# Mutating an antibody Fv against a bacterial sensory rhodopsin transducer

The target, sensory rhodopsin transducer: MTKHGAKIWYFVDGYLPEKIGSGPMEAHEALMILNPNAAAATVLLDFYFENKDPVKGIEVIVGAERVRALRLDHPGDIGDLKIPSLTQYSLRLRSDVDVVAQFGRLDTTQVNMAYYSCAGFCTSSENNEANK

The starting Fv, numbered sequentially along each chain: VH: DVQLQESGPSLVKPSQTLSLTCSVTGDTRDLDSWSWIRKFPGNRLEYMGYVFTGIPARYNPSLKSRISITRDTSKNQYYLDLNSVTTEDTATYYCANKFGEYWGQGTLVTVSA VL: DIVLTQSPATLSVTPGNSVSLSCRASQSIGRALHWYQQKSHESPRLLIKAASQRTSGIPSRFSGSGSGTDFTLSINSVETEDFGMYFCQQAQGPLFTFGGGTKLEIK

Modelled complex:
Amino acid sequence: MTKHGAKIWYFVDGYLPEKIGSGPMEAHEALMILNPNAAAATVLLDFYFENKDPVKGIEVIVGAERVRALRLDHPGDIGDLKIPSLTQYSLRLRSDVDVVAQFGRLDTTQVNMAYYSCAGFCTSSENNEANK
Amino acid sequence: DVQLQESGPSLVKPSQTLSLTCSVTGDTRDLDSWSWIRKFPGNRLEYMGYVFTGIPARYNPSLKSRISITRDTSKNQYYLDLNSVTTEDTATYYCANKFGEYWGQGTLVTVSA
Amino acid sequence: DIVLTQSPATLSVTPGNSVSLSCRASQSIGRALHWYQQKSHESPRLLIKAASQRTSGIPSRFSGSGSGTDFTLSINSVETEDFGMYFCQQAQGPLFTFGGGTKLEIK
Repeated sequence: MTKHGAKIWYFVDGYLPEKIGSGPMEAHEALMILNPNAAAATVLLDFYFENKDPVKGIEVIVGAERVRALRLDHPGDIGDLKIPSLTQYSLRLRSDVDVVAQFGRLDTTQVNMAYYSCAGFCTSSENNEANK
Repeated sequence: DVQLQESGPSLVKPSQTLSLTCSVTGDTRDLDSWSWIRKFPGNRLEYMGYVFTGIPARYNPSLKSRISITRDTSKNQYYLDLNSVTTEDTATYYCANKFGEYWGQGTLVTVSA
Repeated sequence: DIVLTQSPATLSVTPGNSVSLSCRASQSIGRALHWYQQKSHESPRLLIKAASQRTSGIPSRFSGSGSGTDFTLSINSVETEDFGMYFCQQAQGPLFTFGGGTKLEIK
């Protein structure tokens, strides 16, 4: 069953840009999750903040041999969690099978725009206590 | 080598709560999701639900208002509570990991007055 | 809600003959289908995962095929130890579900 990827991923630099401008591209951040397994993955997202307690255990299901792209600026994609613009946050992804994940940001507040993509940090959990 | 063992009452009266325990031994480092399945008379299997880590994950919609699955990581046990049982809840109850690789031996629970 | 329909409900066979068991899904599940065997007084045993992958210790006379909505478990040269119930299970999610089962019995 174990193939590629990991069960735990960290993406430490979330910072939603403001939605400014009238161009065709919308500022956002996204988490992409690939489940290459032949069984659905149960994924829990844990959000960490500078000045308040984390919000943990937001459930996302990624079907067998499917990809999900989650918009961090769309509360409906992340269990109705609303993340304000210009607020530093980090996220941890926990999965019950190995997945591959990537994080990205498109900032359109300047004319030349900025795109940021992060492969994140992953670890294989050998200890069930670490998954709490 | 992983072993699961169900325990609890074999007879429950209608309207009471059915409570079962699954005790897990062996190397569970790669096993993060734990489930309950039941087999009715007539050989029909029903996937009741599972937990991922210490968080209740997904319950069968037909049972959602009556079912609770919880875990005690310090004892390596997880639990099934099924409220307001009727005779239609008579079944053999199994605990298993989510992906069906390891199963307990099953425990028959009869619901009758 | 993914419904799995297994057919036939009962299959009578003389040992030594080959059989095929059918499982049909109400919507495409790719290859996210598993097969279980349950003999009398035993717990279910995972035979085949991902439609066609035999799990450790399963004899080569068992094979699985199919993808999408139509799946088959084949048993070549049925042995007396093979009689019992066979269930398919979808693993596409979000919650796994079982088919109604096929009883394999001696003719």

All structures and effects on binding described here are computed, not measured.

## 1. Light-chain Q92L

Does light-chain Q92L help or hurt?

Prediction: It hurts badly. In the starting design, Gln92 of CDR-L3 lies against target Ala64 and hydrogen-bonds to its backbone. Leucine's side chain cannot form hydrogen bonds, which may be why the variant has no reliable placement on the target. The starting design remains the running best.

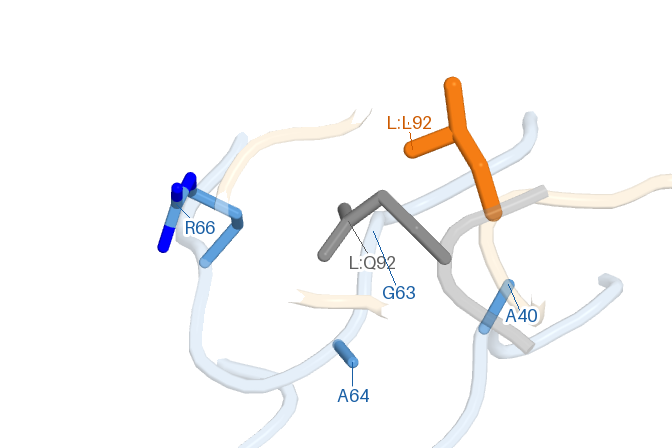
Light-chain Q92L, with the old side chain in gray, the new one in orange, and target Ala40, Gly63, Ala64 and Arg66 in blue. Each close-up shows one of several predicted models, with close polar atoms joined by dashes; the text counts only contacts that most of the models share.

## 2. Light-chain A91G

Weaker or stronger: the binder with light-chain A91G?

Prediction: Much weaker. Ala91 in CDR-L3 touches target Ala39 and shares a backbone hydrogen bond with target Ala40. With glycine, the binding geometry is uncertain. Removing the methyl group may both cost packing and loosen the backbone that makes this bond.

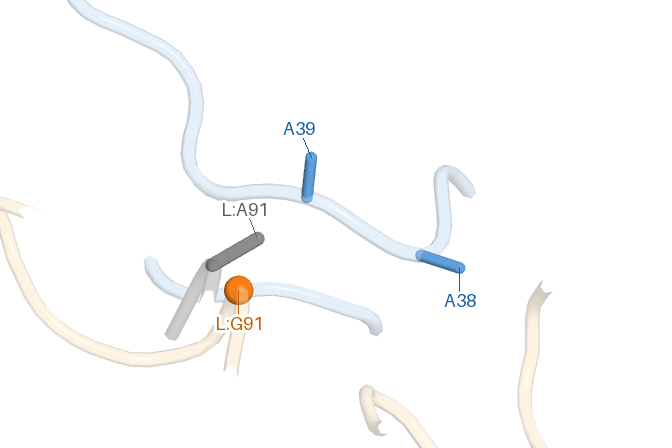
Light-chain A91G beside target Ala38 and Ala39.

## 3. Light-chain A32Q

Is affinity for the target lower or higher after light-chain A32Q?

Prediction: Far lower. Ala32 in CDR-L1 only grazes target Ala38 and Ala64. Glutamine yields no trustworthy complex, so its contacts are unknown, but a longer side chain may not fit beside these alanines.

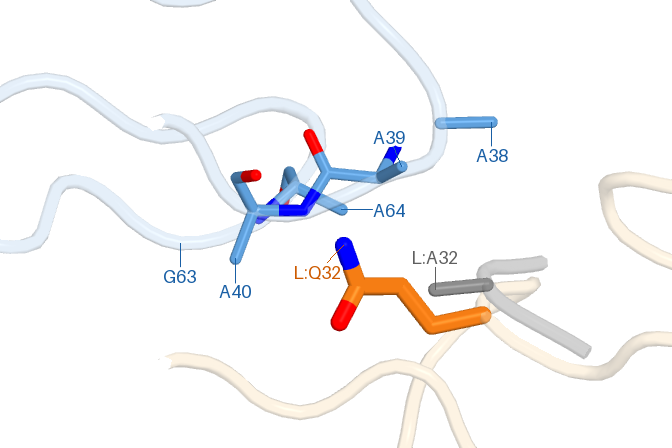
Light-chain A32Q overlaid on the earlier design's pose, with target Ala38, Ala39, Ala40, Gly63 and Ala64.

## 4. Heavy-chain F52H

Might the heavy-chain F52H variant be expected to bind more poorly?

Prediction: Yes, much more poorly. Phe52 in CDR-H2 spreads across target Thr42, Leu44, Arg94, Ser95 and Asp96. The histidine variant cannot be placed with confidence; its smaller, more polar ring probably covers this patch less well.

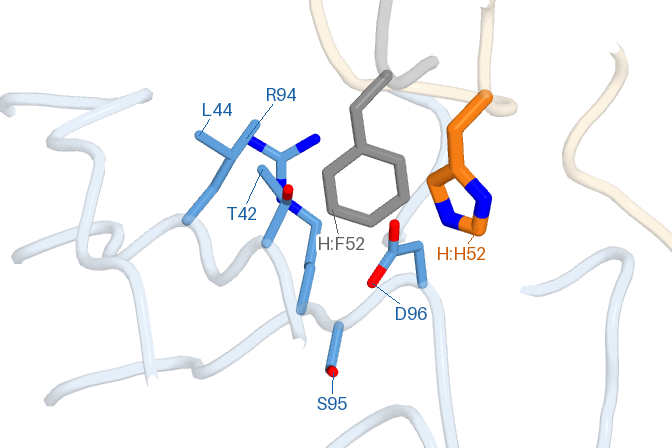
Heavy-chain F52H with target Thr42, Leu44, Arg94, Ser95 and Asp96.

## 5. Heavy-chain R58Y and K98R

Do heavy-chain R58Y and K98R together help or hurt?

Prediction: They help. In CDR-H2, Arg58 forms a salt bridge with target Glu59 and touches target Ile61, whereas Tyr58 makes no consistent contact in this variant. In CDR-H3, Arg98 does what lysine did, hydrogen-bonding to target Thr42 and the Ala40 backbone and pairing its charge with target Asp96.

Elsewhere, light-chain Ala32 settles against target Ala38 and light-chain Gln92 adds a backbone hydrogen bond with target Ala64, while heavy-chain Asp32 loses its salt bridge to target Lys7. Arginine's broad guanidinium group may reach its partners more easily, but neither mutation can be credited separately. Both enter the running best.

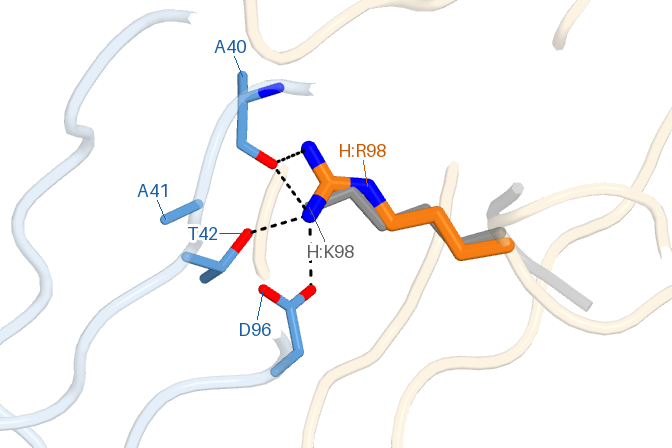
Heavy-chain K98R with target Ala40, Ala41, Thr42 and Asp96.

## 6. Light-chain G93N and F96L

Weaker or stronger: the binder with light-chain G93N and F96L?

Prediction: Far weaker. Both original CDR-L3 residues make only glancing contact, Gly93 with target Ala40 and Phe96 with target Ala39 and Ala40. That hardly explains why the variant lacks a dependable binding mode. Either mutation might disturb the loop's shape.

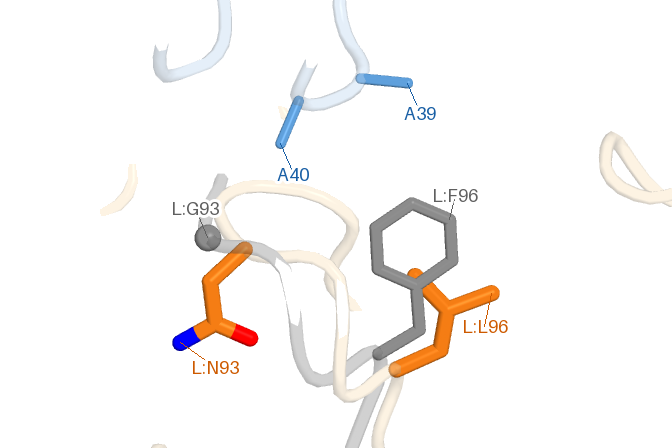
Light-chain G93N and F96L near target Ala39 and Ala40.

## 7. Heavy-chain S33N

Is affinity lower or higher after heavy-chain S33N?

Prediction: Much lower. Ser33 in CDR-H1 sits against target Asp96 and hydrogen-bonds to it. Asparagine can also donate a hydrogen bond, yet no convincing complex emerges, suggesting that the site needs serine's compactness.

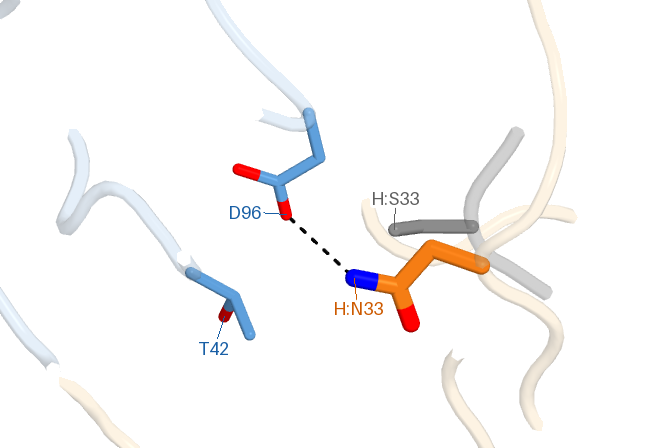
Heavy-chain S33N beside target Thr42 and Asp96.

## 8. Heavy-chain S33D

Might heavy-chain S33D be expected to weaken binding?

Prediction: Yes, severely. Aspartate replaces the hydroxyl that bonds to target Asp96, and the bound arrangement is again uncertain. Like asparagine, it may be too large, and its negative charge probably adds repulsion.

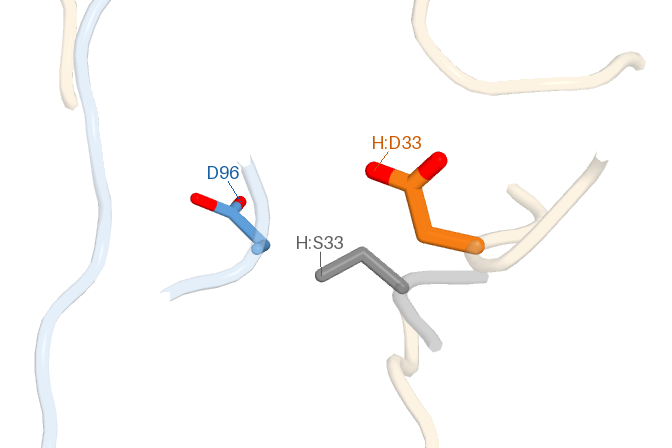
Heavy-chain S33D beside target Asp96.

## 9. Heavy-chain F52W

Does heavy-chain F52W help or hurt?

Prediction: It hurts greatly. Tryptophan covers the same target residues as phenylalanine, but heavy-chain Ser33 loses its hydrogen bond and packing with target Asp96, and heavy-chain Asp30 loses its backbone hydrogen bond to target Lys7. The larger ring seems to displace CDR-H1. Together with F52H, this suggests a site closely matched to phenylalanine.

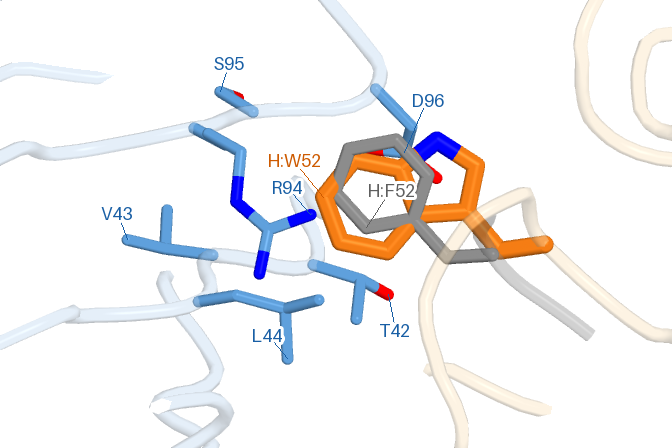
Heavy-chain F52W with target Thr42, Val43, Leu44, Arg94, Ser95 and Asp96.

## 10. Heavy-chain F99M

Weaker or stronger: the binder with heavy-chain F99M?

Prediction: Neither. Phe99 in CDR-H3 rests on target Met1, Ala39, Asp96 and Val97. Methionine retains only the contacts with target Ala39 and Val97, so covering these nonpolar residues may be enough. The running best keeps phenylalanine.

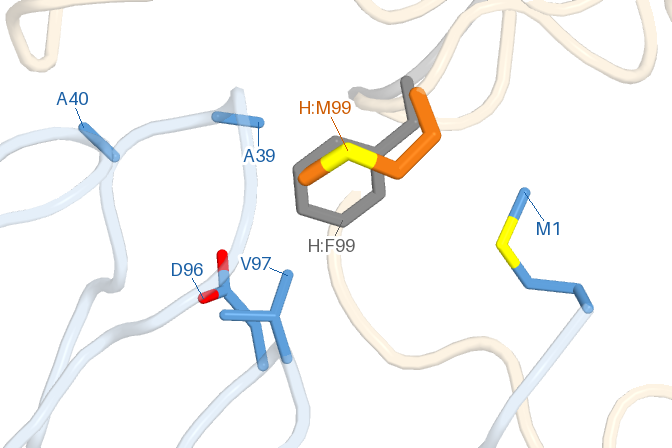
Heavy-chain F99M with target Met1, Ala39, Ala40, Asp96 and Val97.

## 11. Heavy-chain T53L

Is affinity lower or higher after heavy-chain T53L?

Prediction: Higher. Thr53 in CDR-H2 merely brushes target Leu44 and Arg94, while leucine nestles against target Arg94 and Asn131. Its longer, nonpolar side chain plausibly reaches the hydrocarbon portions of these polar residues. T53L joins the running best.

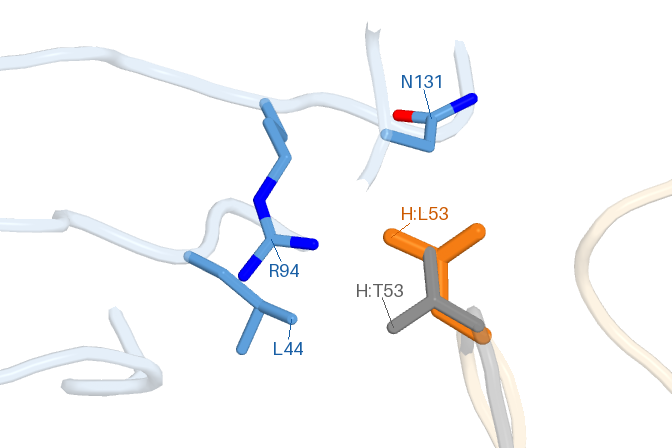
Heavy-chain T53L with target Leu44, Arg94 and Asn131.

## 12. Heavy-chain Y50S

Might the heavy-chain Y50S variant be expected to bind more poorly?

Prediction: Yes, far poorer binding is expected. Tyr50 in CDR-H2 both presses against target Thr42 and hydrogen-bonds to it. The serine variant finds no well-defined position on the target. It keeps a hydroxyl, but probably lacks the reach and packing surface of the ring.

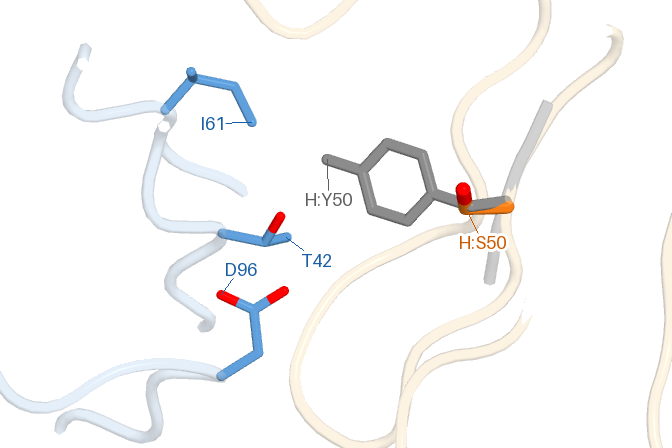
Heavy-chain Y50S overlaid on the earlier design's pose, with target Thr42, Ile61 and Asp96.

## 13. Heavy-chain D32L

Does heavy-chain D32L help or hurt?

Prediction: Neither. In the running best, Asp32 of CDR-H1 only skims target Lys7; leucine instead leans on target Asp96. Heavy-chain Asp30 trades its backbone hydrogen bond to target Lys7 for a hydrogen bond to target Ser125, and heavy-chain Phe52 picks up target Val43. Gains and losses appear to cancel, and the mutation is not kept.

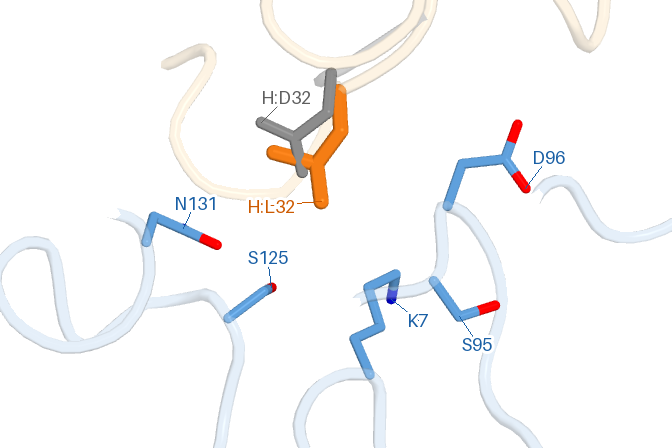
Heavy-chain D32L with target Lys7, Ser95, Asp96, Ser125 and Asn131.

## 14. Light-chain A32M and A91W

Weaker or stronger: the binder with light-chain A32M and A91W?

Prediction: Much weaker. Light-chain Met32 keeps alanine's contact with target Ala38 and adds target Ala64 and Glu65. Light-chain Trp91 preserves the packing on target Ala39 and the backbone bond with target Ala40. However, light-chain Arg31 comes off target Ala38, and heavy-chain Asp30 loses its backbone bond to target Lys7. Extra bulk at either position may shift the binder.

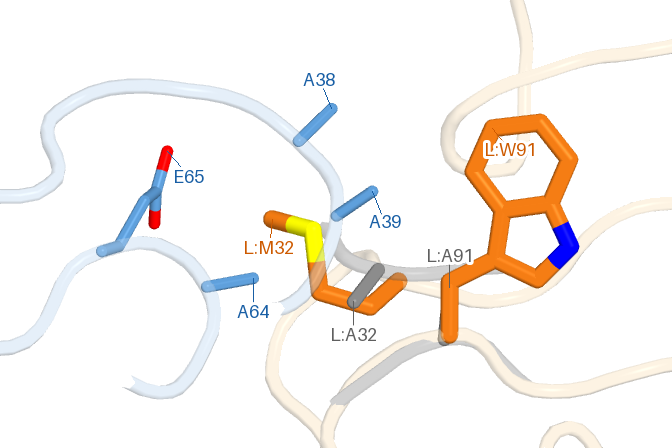
Light-chain A32M and A91W with target Ala38, Ala39, Ala64 and Glu65.

## 15. Heavy-chain P56V

Is affinity lower or higher after heavy-chain P56V?

Prediction: Higher. Pro56 in CDR-H2 has no lasting contact, whereas valine meets target Leu44 and Glu59. Heavy-chain Ile55 also reaches target Leu44, heavy-chain Tyr58 touches target Thr42, and heavy-chain Asp32 regains its salt bridge with target Lys7. Lifting proline's backbone constraint may let the loop settle around the target's leucine. P56V joins the running best.

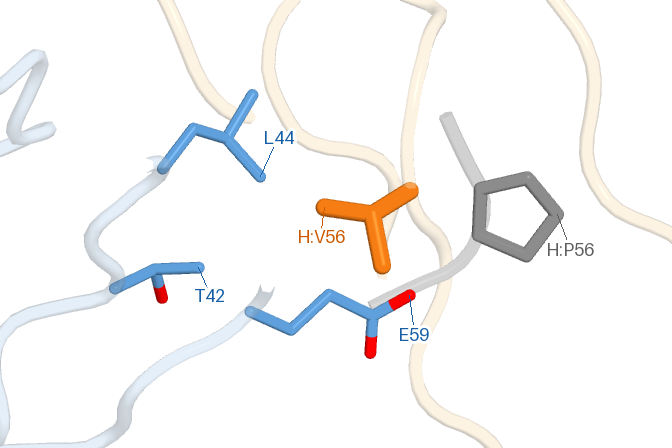
Heavy-chain P56V with target Thr42, Leu44 and Glu59.

## The resulting design

The overall best carries heavy-chain T53L, P56V, R58Y and K98R, with the light chain unchanged. It is predicted to bind far better than the starting design, through a confidently modelled interface.

Its sequence: VH: DVQLQESGPSLVKPSQTLSLTCSVTGDTRDLDSWSWIRKFPGNRLEYMGYVFLGIVAYYNPSLKSRISITRDTSKNQYYLDLNSVTTEDTATYYCANRFGEYWGQGTLVTVSA VL: DIVLTQSPATLSVTPGNSVSLSCRASQSIGRALHWYQQKSHESPRLLIKAASQRTSGIPSRFSGSGSGTDFTLSINSVETEDFGMYFCQQAQGPLFTFGGGTKLEIK

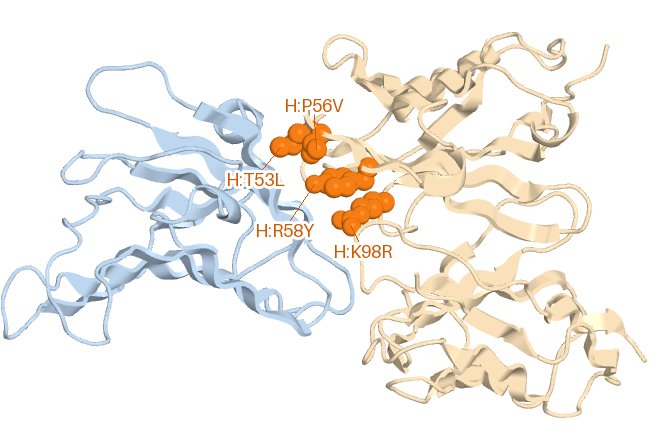
The final complex, with the target in pale blue, the binder in pale orange and the mutated side chains as orange spheres.

## What this target wants from a binder

The predictions favor a precise polar network around target Thr42 and Asp96. On the heavy chain, that means a compact hydroxyl at Ser33, a far-reaching one at Tyr50 and a positive charge at position 98, with Phe52 lying alongside. Heavy-chain position 99 accepts either phenylalanine or methionine against target Ala39 and Val97.

They also favor aliphatic side chains in CDR-H2: Leu53 against target Arg94 and Asn131, and Val56 against target Leu44. In the final model, heavy-chain Tyr58 touches target Thr42 and Ile61 and hydrogen-bonds to target Glu59, though its separate contribution is untested.

On the light chain, the predictions favor alanines at 32 and 91 beside target Ala38 to Ala40, and Gln92 for bonding to the backbone of target Ala64. They argue against enlarging both alanines, placing glutamine at 32 or glycine at 91, or combining G93N with F96L. On the heavy chain, they disfavor asparagine or aspartate at 33, serine at 50, and a larger or more polar ring at 52.